The target is UPF0235 protein Acid_4414, from Bacteria: MARLTVRVHPRARRSEITGRLGDAWKLALAAPPVDGKANDECVRFLAGWAGVPRSRVRIVTGLTSRIKVVEIEGVPQEDLERRLKASP

The starting binder is a nanobody, numbered sequentially along its chain: QVQLVESGGGSVQAGGSLRLSCAASGNILSFTTMGWFRQAPGKEREGVAALSVFFSLTYYADSVKGRFTVSLDNAKNTVYLQMNSLKPEDTALYYCAAVKYFDGDDVFGPGDYKYWGQGTQVTVSA

Predicted complex (target, then binder):
Amino acid sequence: MARLTVRVHPRARRSEITGRLGDAWKLALAAPPVDGKANDECVRFLAGWAGVPRSRVRIVTGLTSRIKVVEIEGVPQEDLERRLKASP
Amino acid sequence: QVQLVESGGGSVQAGGSLRLSCAASGNILSFTTMGWFRQAPGKEREGVAALSVFFSLTYYADSVKGRFTVSLDNAKNTVYLQMNSLKPEDTALYYCAAVKYFDGDDVFGPGDYKYWGQGTQVTVSA
Repeated sequence: MARLTVRVHPRARRSEITGRLGDAWKLALAAPPVDGKANDECVRFLAGWAGVPRSRVRIVTGLTSRIKVVEIEGVPQEDLERRLKASP
Repeated sequence: QVQLVESGGGSVQAGGSLRLSCAASGNILSFTTMGWFRQAPGKEREGVAALSVFFSLTYYADSVKGRFTVSLDNAKNTVYLQMNSLKPEDTALYYCAAVKYFDGDDVFGPGDYKYWGQGTQVTVSA
């Protein structure tokens, strides 16, 4: 079980991890800033980026916040951090 | 252009083993998810095994669990499907598939994969 903290930016042209912000990662989301739709896109994007089915990804805190903590089931934390740091 | 090429198919008696290979012409680490699919005559294409590439997570259809193993050899840019205890029901054309961004609920949904090999035939006789 791995966790990452993201700061989400809705209304983006495409969903992507755009960089680091302190202990968080900036996450542009191609979704309106309505919590349900932005949350759905956050889960969909991170699952697709991780290469796992959506059921392995959930928002554990920050459902109504720009700052969210996301869990990815079955992924070691060290491996998640390595992939994030290898991203341009 | 990334191409996937399967090999290792053939004919074998029930209870035998085969190892399929899927070689990628480009960097295999450019994919997030790879899968093995099969199609028997008159049937729909079905997923049998899948791999979340970066995290080495493996998935198996119930019909092959304990008999098939998917693995990645990054140095050879190749994914393998080790098939043991083969049954006549495993007879099919086997395809390797991949995608750079997995947008699906089920790793066995063929519509979520964008890159496909031509297939390699596996025939298991009684």

All structures and binding outcomes here are computational predictions, and none has been measured.

The first round puts tryptophan in place of the binder's Tyr59, in CDR2, and isoleucine in place of Val107, in CDR3. Both old residues rest on target Pro53, and Tyr59 also meets Arg56. The pair is predicted to stabilize the complex, and this design becomes the parent, the best so far and the basis for further replacements. Trp59 keeps the tyrosine's contacts and adds target Val52, while Ile107 stays on Pro53. Binder Gly104 gains a backbone hydrogen bond with target Arg54, Leu57 reaches target Arg56, and Ser52 shifts its hydrogen bond from the backbone of target Gly51 to Ala50. Larger nonpolar side chains probably cover this patch better, though their contributions cannot be separated.

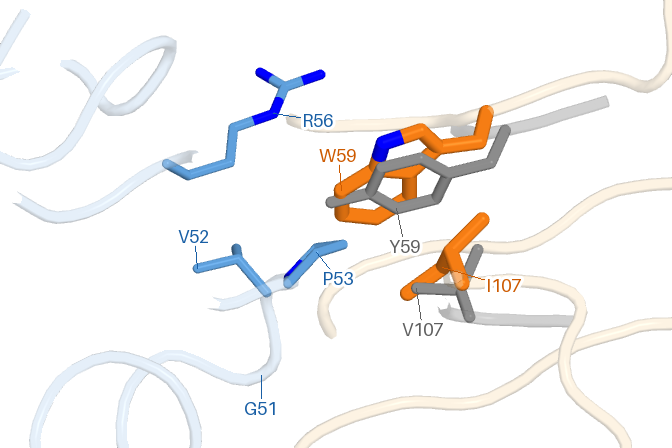
Tryptophan in place of Tyr59 and isoleucine in place of Val107, with old side chains gray, new ones orange, and target Val52, Pro53 and Arg56 blue. Here and below, any dashes link polar atoms that lie close in one sampled model; the text goes by what most predictions agree on, which may be fewer bonds.

Round two tries glutamine in place of binder Phe55 and arginine in place of Asp105. Phe55 lies against target Ala50, Val75, Asp79, Leu80 and Arg83, and Asp105 forms a salt bridge with target Arg54. The design ranks far lower than the parent. No reliable binding arrangement emerges, but a polar amide in a largely hydrophobic site and a positive charge facing an arginine are both plausible liabilities.

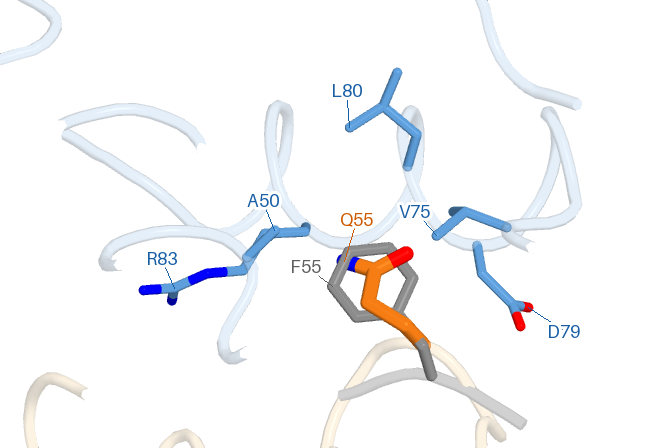
Glutamine in place of Phe55, with target Ala50, Val75, Asp79, Leu80 and Arg83.

Next come tyrosine in place of the same Phe55 and arginine in place of binder Ile107, which touches target Pro53. These are predicted to destabilize the complex greatly, and the binder cannot be placed with confidence. The added hydroxyl may not fit the phenylalanine's site, or Arg107 may suit a proline flanked by target arginines poorly.

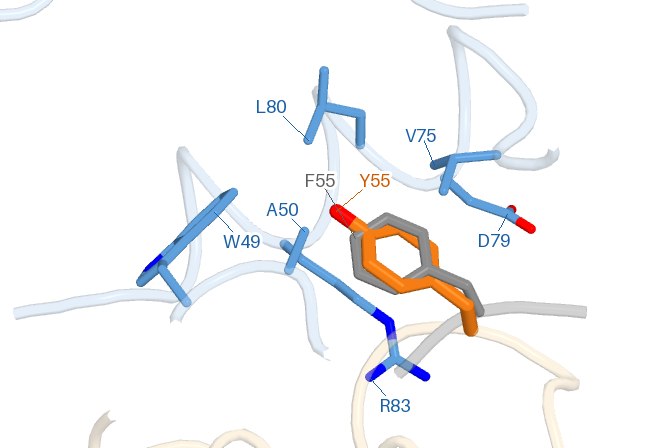
Tyrosine in place of Phe55, with target Trp49, Ala50, Val75, Leu80 and Arg83.

Round four has asparagine in place of binder Thr33, in CDR1, and tryptophan in place of Phe102. Thr33 hydrogen-bonds to the backbone of target Gly51. Phe102 covers target Gly51, Val52 and Pro53, and its backbone bonds to that of Gly48. The result ranks well below the parent. Asn33 keeps the bond to Gly51 and presses against it, but Trp102 loses both glycines. Binder Gly104 loses its backbone bond too, and Leu57 and Tyr101 give up packing against target Arg56 and Arg44, respectively. The extra bulk may push CDR3 out of position.

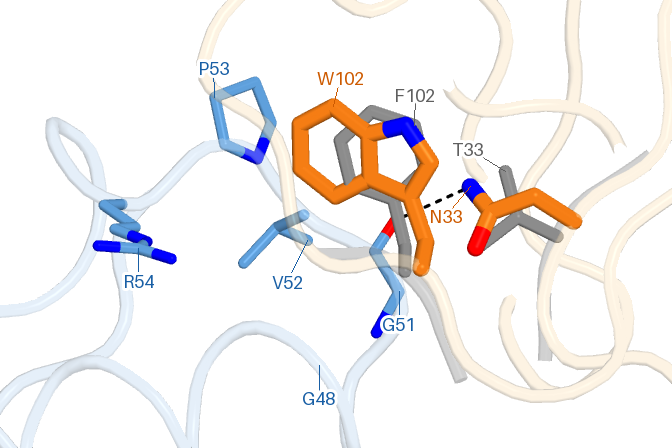
Tryptophan in place of Phe102 and asparagine in place of Thr33, with target Gly48, Gly51, Val52 and Pro53.

Glycine in place of binder Phe54, which leans on target Arg83, is then paired with methionine in place of Phe102, the ring over target Gly51 to Pro53. A large destabilization is predicted. With no dependable model of the complex, one can only suggest that losing both rings removes too much packing.

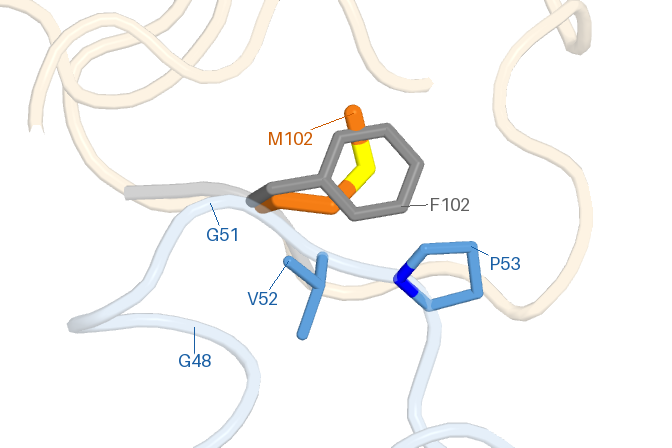
Methionine in place of Phe102, with target Gly48, Gly51, Val52 and Pro53.

Round six uses glutamate in place of binder Phe54, beside target Arg83, and isoleucine in place of Leu57, which touches target Arg56 and Gly74. This ranks lower. Glu54 lies against Arg83 without forming a salt bridge, Ile57 keeps only Gly74, and binder Phe102 loses its backbone bond to target Gly48. An opposite charge near an arginine seems to be no guarantee of pairing, and isoleucine's earlier branching may shorten its reach.

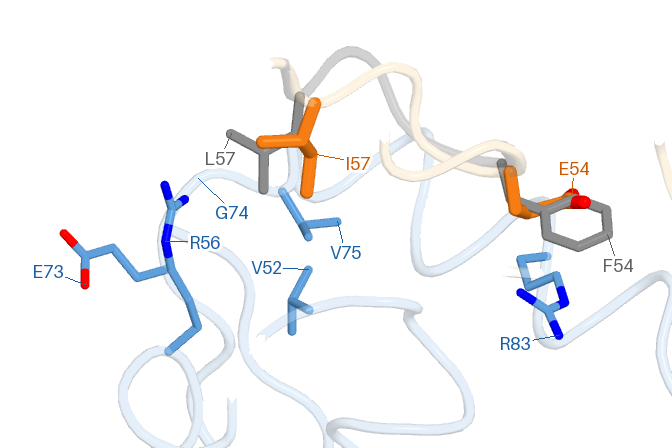
Isoleucine in place of Leu57 and glutamate in place of Phe54, with target Arg56, Gly74 and Arg83.

In round seven the binder has asparagine in place of Trp59, which spans target Val52, Pro53 and Arg56, and glutamate in place of Asp103, which forms salt bridges with target Arg44 and Arg54. The complex is predicted to be much less stable. Asn59 hydrogen-bonds to Arg56 but gives up the ring's packing, and Glu103 pairs only with Arg44. Binder Ser52 moves its bond back to target Gly51. The new polar contact probably cannot repay the lost nonpolar cover and salt bridge.

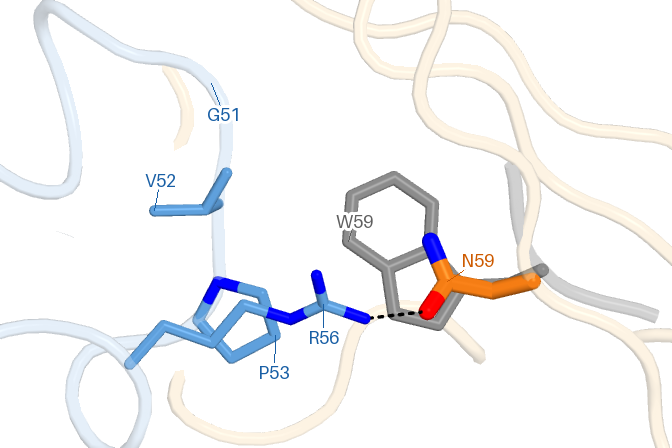
Asparagine in place of Trp59, with target Val52, Pro53 and Arg56.

Round eight sets arginine in place of binder Ser52, which bonds to the backbone of target Ala50, and isoleucine in place of Tyr101. The tyrosine lies along target Arg44, Phe45, Gly48 and Trp49, hydrogen-bonding to Arg44 and to the backbone there and at Phe45. The design ranks far lower and yields no trustworthy pose. Arginine may be too large so close to the target's backbone, and isoleucine too short for the tyrosine's site.

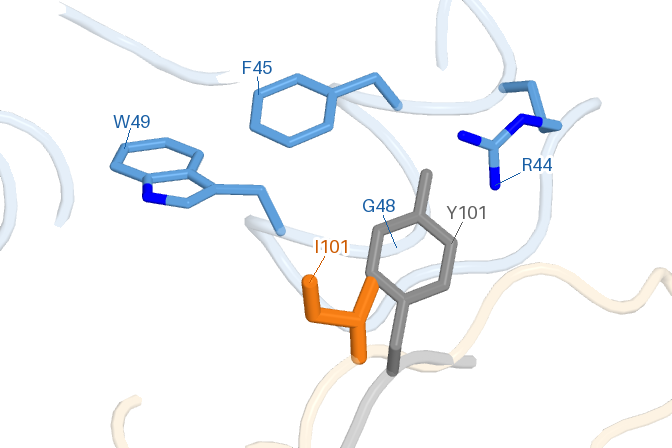
Isoleucine in place of Tyr101, with target Arg44, Phe45, Gly48 and Trp49.

Isoleucine in place of Tyr101 returns, now with tryptophan in place of Phe102, changing the binder rings that together cover much of the target from Arg44 to Pro53. This is predicted to destabilize the complex severely, again with no settled binding arrangement. Both replacements have appeared in lower-ranking designs before, which casts suspicion on each without isolating either.

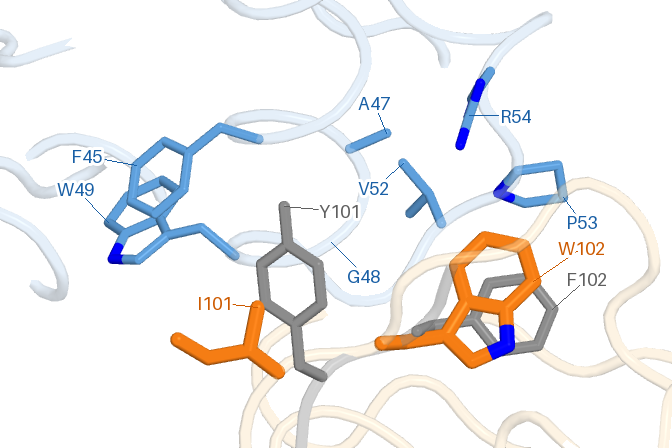
Tryptophan in place of Phe102 and isoleucine in place of Tyr101, with target Phe45, Gly48, Trp49, Val52 and Pro53.

Round ten takes histidine in place of binder Phe54, next to target Arg83, and methionine in place of Tyr101, with its packing and hydrogen bonds around target Arg44 and Phe45. The design ranks higher and becomes the parent. His54 stays on Arg83, and Met101 lies against target Phe45, Gly48 and Trp49 without the tyrosine's hydrogen bonds. Binder Thr32 now bonds to the Gly48 backbone and joins Phe55 in touching target Trp49, although Leu57 slips off target Arg56. Those tyrosine bonds appear dispensable, and unbranched methionine may follow the helix surface where isoleucine could not.

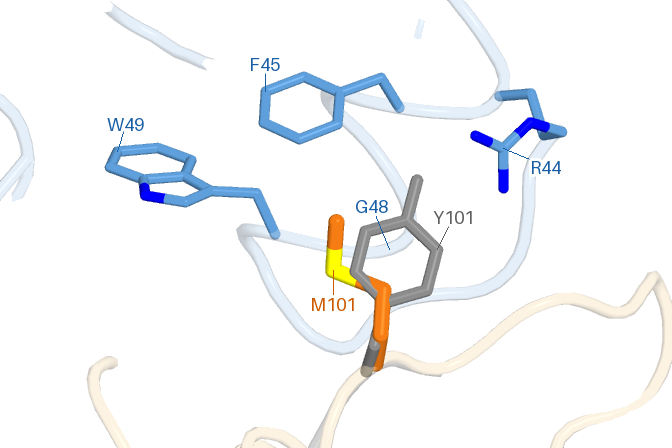
Methionine in place of Tyr101, with target Arg44, Phe45, Gly48 and Trp49.

Glutamine then goes in place of both binder Thr32, which contacts target Gly48 and Trp49, and His54, which contacts target Arg83. The replacements are predicted to destabilize the complex. Gln32 leaves its old partners to hydrogen-bond with Arg83, and Gln54 still touches that arginine. Binder Phe102 loses target Gly48, Gly51 and Val52, so the cost may lie in a loosened CDR3.

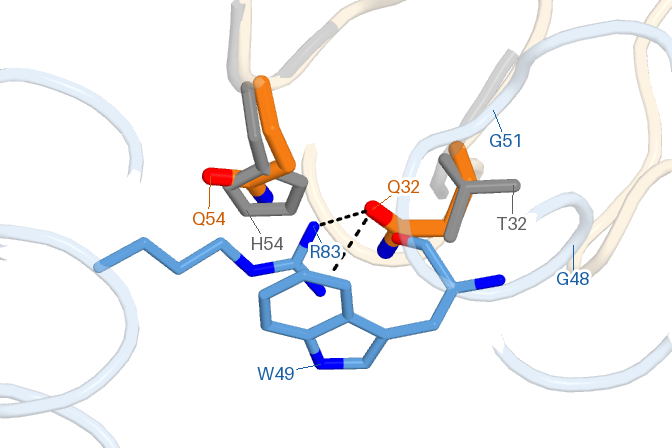
Glutamine in place of Thr32 and His54, with target Gly48, Trp49 and Arg83.

Round twelve tests leucine in place of binder Phe55 and tryptophan in place of Asp105. In this parent Phe55 meets target Trp49, Ala50, Val75, Asp79, Leu80 and Arg83, while Asp105 only grazes target Pro53 and Arg54. The design ranks below the parent. Leu55 no longer reaches Trp49 or Leu80, and Trp105 settles against target Arg54 and Ser55. That added contact apparently does not make up for a less completely filled hydrophobic site.

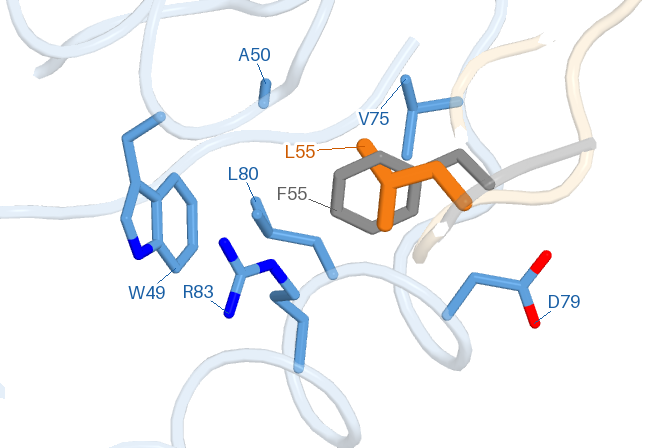
Leucine in place of Phe55, with target Trp49, Ala50, Val75, Leu80 and Arg83.

Valine in place of binder Phe55, in that same site, comes with glutamate in place of Asp103, the partner of target Arg44 and Arg54. Destabilization is the predicted result. Val55 holds only target Val75 and Asp79, and Glu103 again pairs with Arg44 alone. Binder Ser56 gains a hydrogen bond to Asp79 and Leu57 regains target Arg56, but Ser52 loses its bond to target Ala50. Valine is probably too small, and glutamate's extra length seems to misplace the charge.

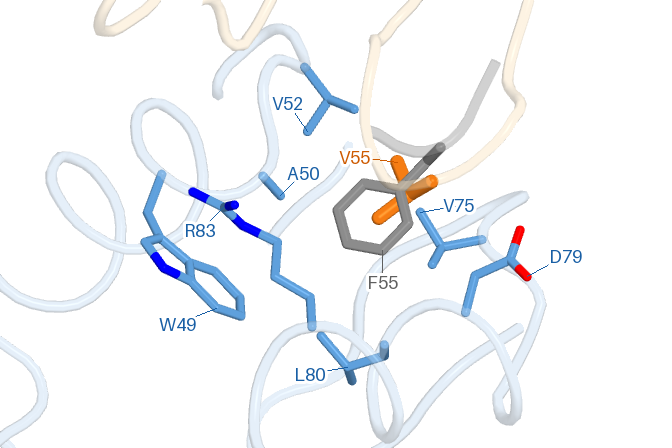
Valine in place of Phe55, with target Ala50, Val75, Asp79, Leu80 and Arg83.

Round fourteen introduces threonine in place of binder Ser52, which bonds to the target's Ala50 backbone, and phenylalanine in place of Met101, which lies on target Phe45, Gly48 and Trp49. This is predicted to stabilize the complex and is carried forward as the parent. Phe101 keeps the methionine's contacts and adds target Arg44, while Thr52 only brushes target Ala50 to Val52. Binder Leu57 recovers target Arg56, and Thr32 loses Gly48 and Trp49. The ring's broader cover is a likely benefit, though threonine may contribute.

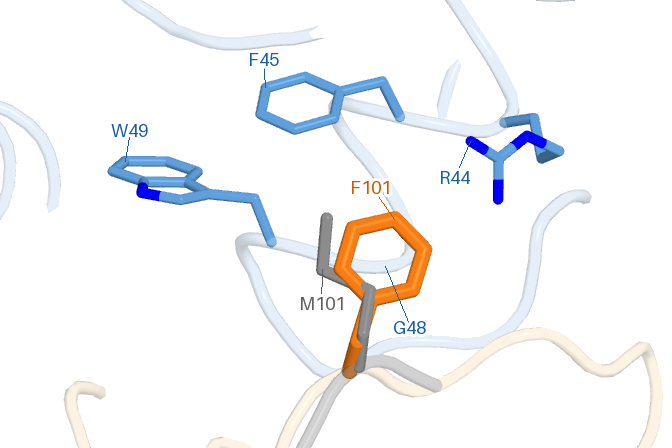
Phenylalanine in place of Met101, with target Arg44, Phe45, Gly48 and Trp49.

The following round puts threonine in place of binder Phe102, over target Gly51 to Pro53, and asparagine in place of Gly104, whose backbone bonds to that of target Arg54. It ranks far lower. Thr102 keeps the backbone bond to target Gly48 and the contact with Gly51 but loses Val52 and Pro53. Asn104 loses its backbone bond and hardly meets the target. The loop may need both the ring's coverage and glycine's conformational freedom.

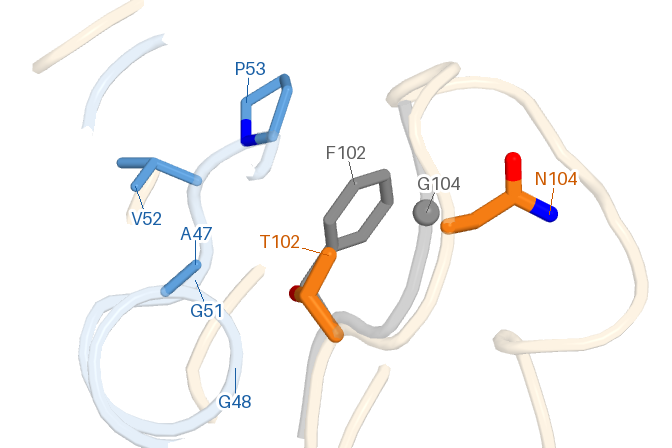
Threonine in place of Phe102 and asparagine in place of Gly104, with target Gly48, Gly51, Val52 and Pro53.

Round sixteen has proline in place of binder Phe55, in the site around target Val75 and Leu80, and tyrosine in place of Asp105, which skims target Pro53 and Arg54. The pair is predicted to destabilize the complex strongly. Pro55 makes only faint contact with target Asp79, and binder Leu57 and Trp59 lose target Arg56 and Val52, respectively. Tyr105 packs against Arg54 and hydrogen-bonds to it, but proline probably empties the hydrophobic site and distorts CDR2.

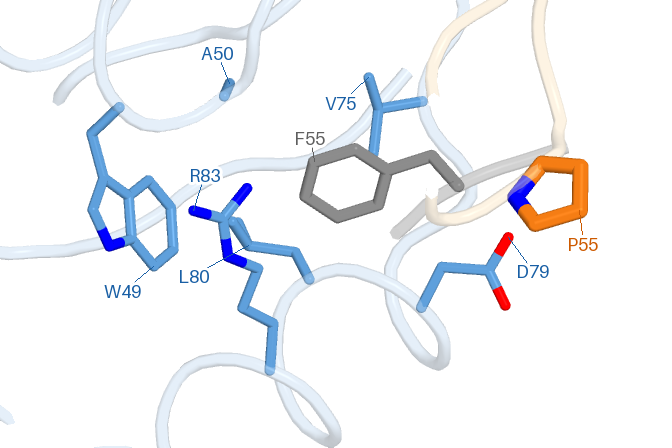
Proline in place of Phe55, with target Ala50, Val75, Asp79, Leu80 and Arg83.

The best design overall comes from round fourteen. It carries Thr52, His54, Trp59, Phe101 and Ile107, ranks far higher than the start, and has a confidently predicted interface: QVQLVESGGGSVQAGGSLRLSCAASGNILSFTTMGWFRQAPGKEREGVAALTVHFSLTWYADSVKGRFTVSLDNAKNTVYLQMNSLKPEDTALYYCAAVKFFDGDDIFGPGDYKYWGQGTQVTVSA

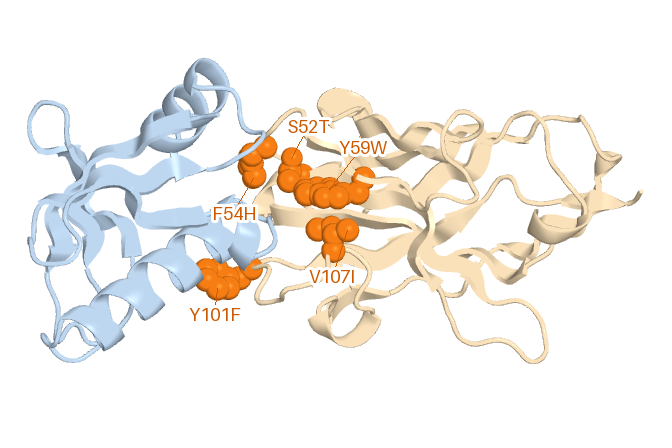
The whole final complex, with the target pale blue, the binder pale orange and the side chains that differ from the start as orange spheres.

For this target, the predictions favor aromatic cover of the nonpolar surfaces, with the caution that replacements were always tested in pairs. Binder Phe55 fills the site formed by target Ala50, Val75, Asp79, Leu80 and Arg83, and every design that changes it ranks lower. The same holds for Phe102, over target Gly51 to Pro53. Binder position 101 suits a hydrophobic side chain long enough to lie along target Phe45, Gly48 and Trp49, with phenylalanine in the best design and no apparent need for a hydroxyl. Binder Trp59 and Ile107 cover target Pro53, Leu57 reaches target Arg56 and Gly74, and a ring such as His54 rests on target Arg83.

The favored polar contacts depend on geometry. Binder Asp103 reaches both target Arg44 and Arg54, Thr33 bonds to the target's Gly51 backbone, and the backbones of Phe102 and Gly104 pair with target Gly48 and Arg54. The predictions argue against adding arginine to the binder on this arginine-rich face, isoleucine at 101, glutamate at 103, and trading a well-seated ring for a small or polar side chain, even when a new hydrogen bond appears.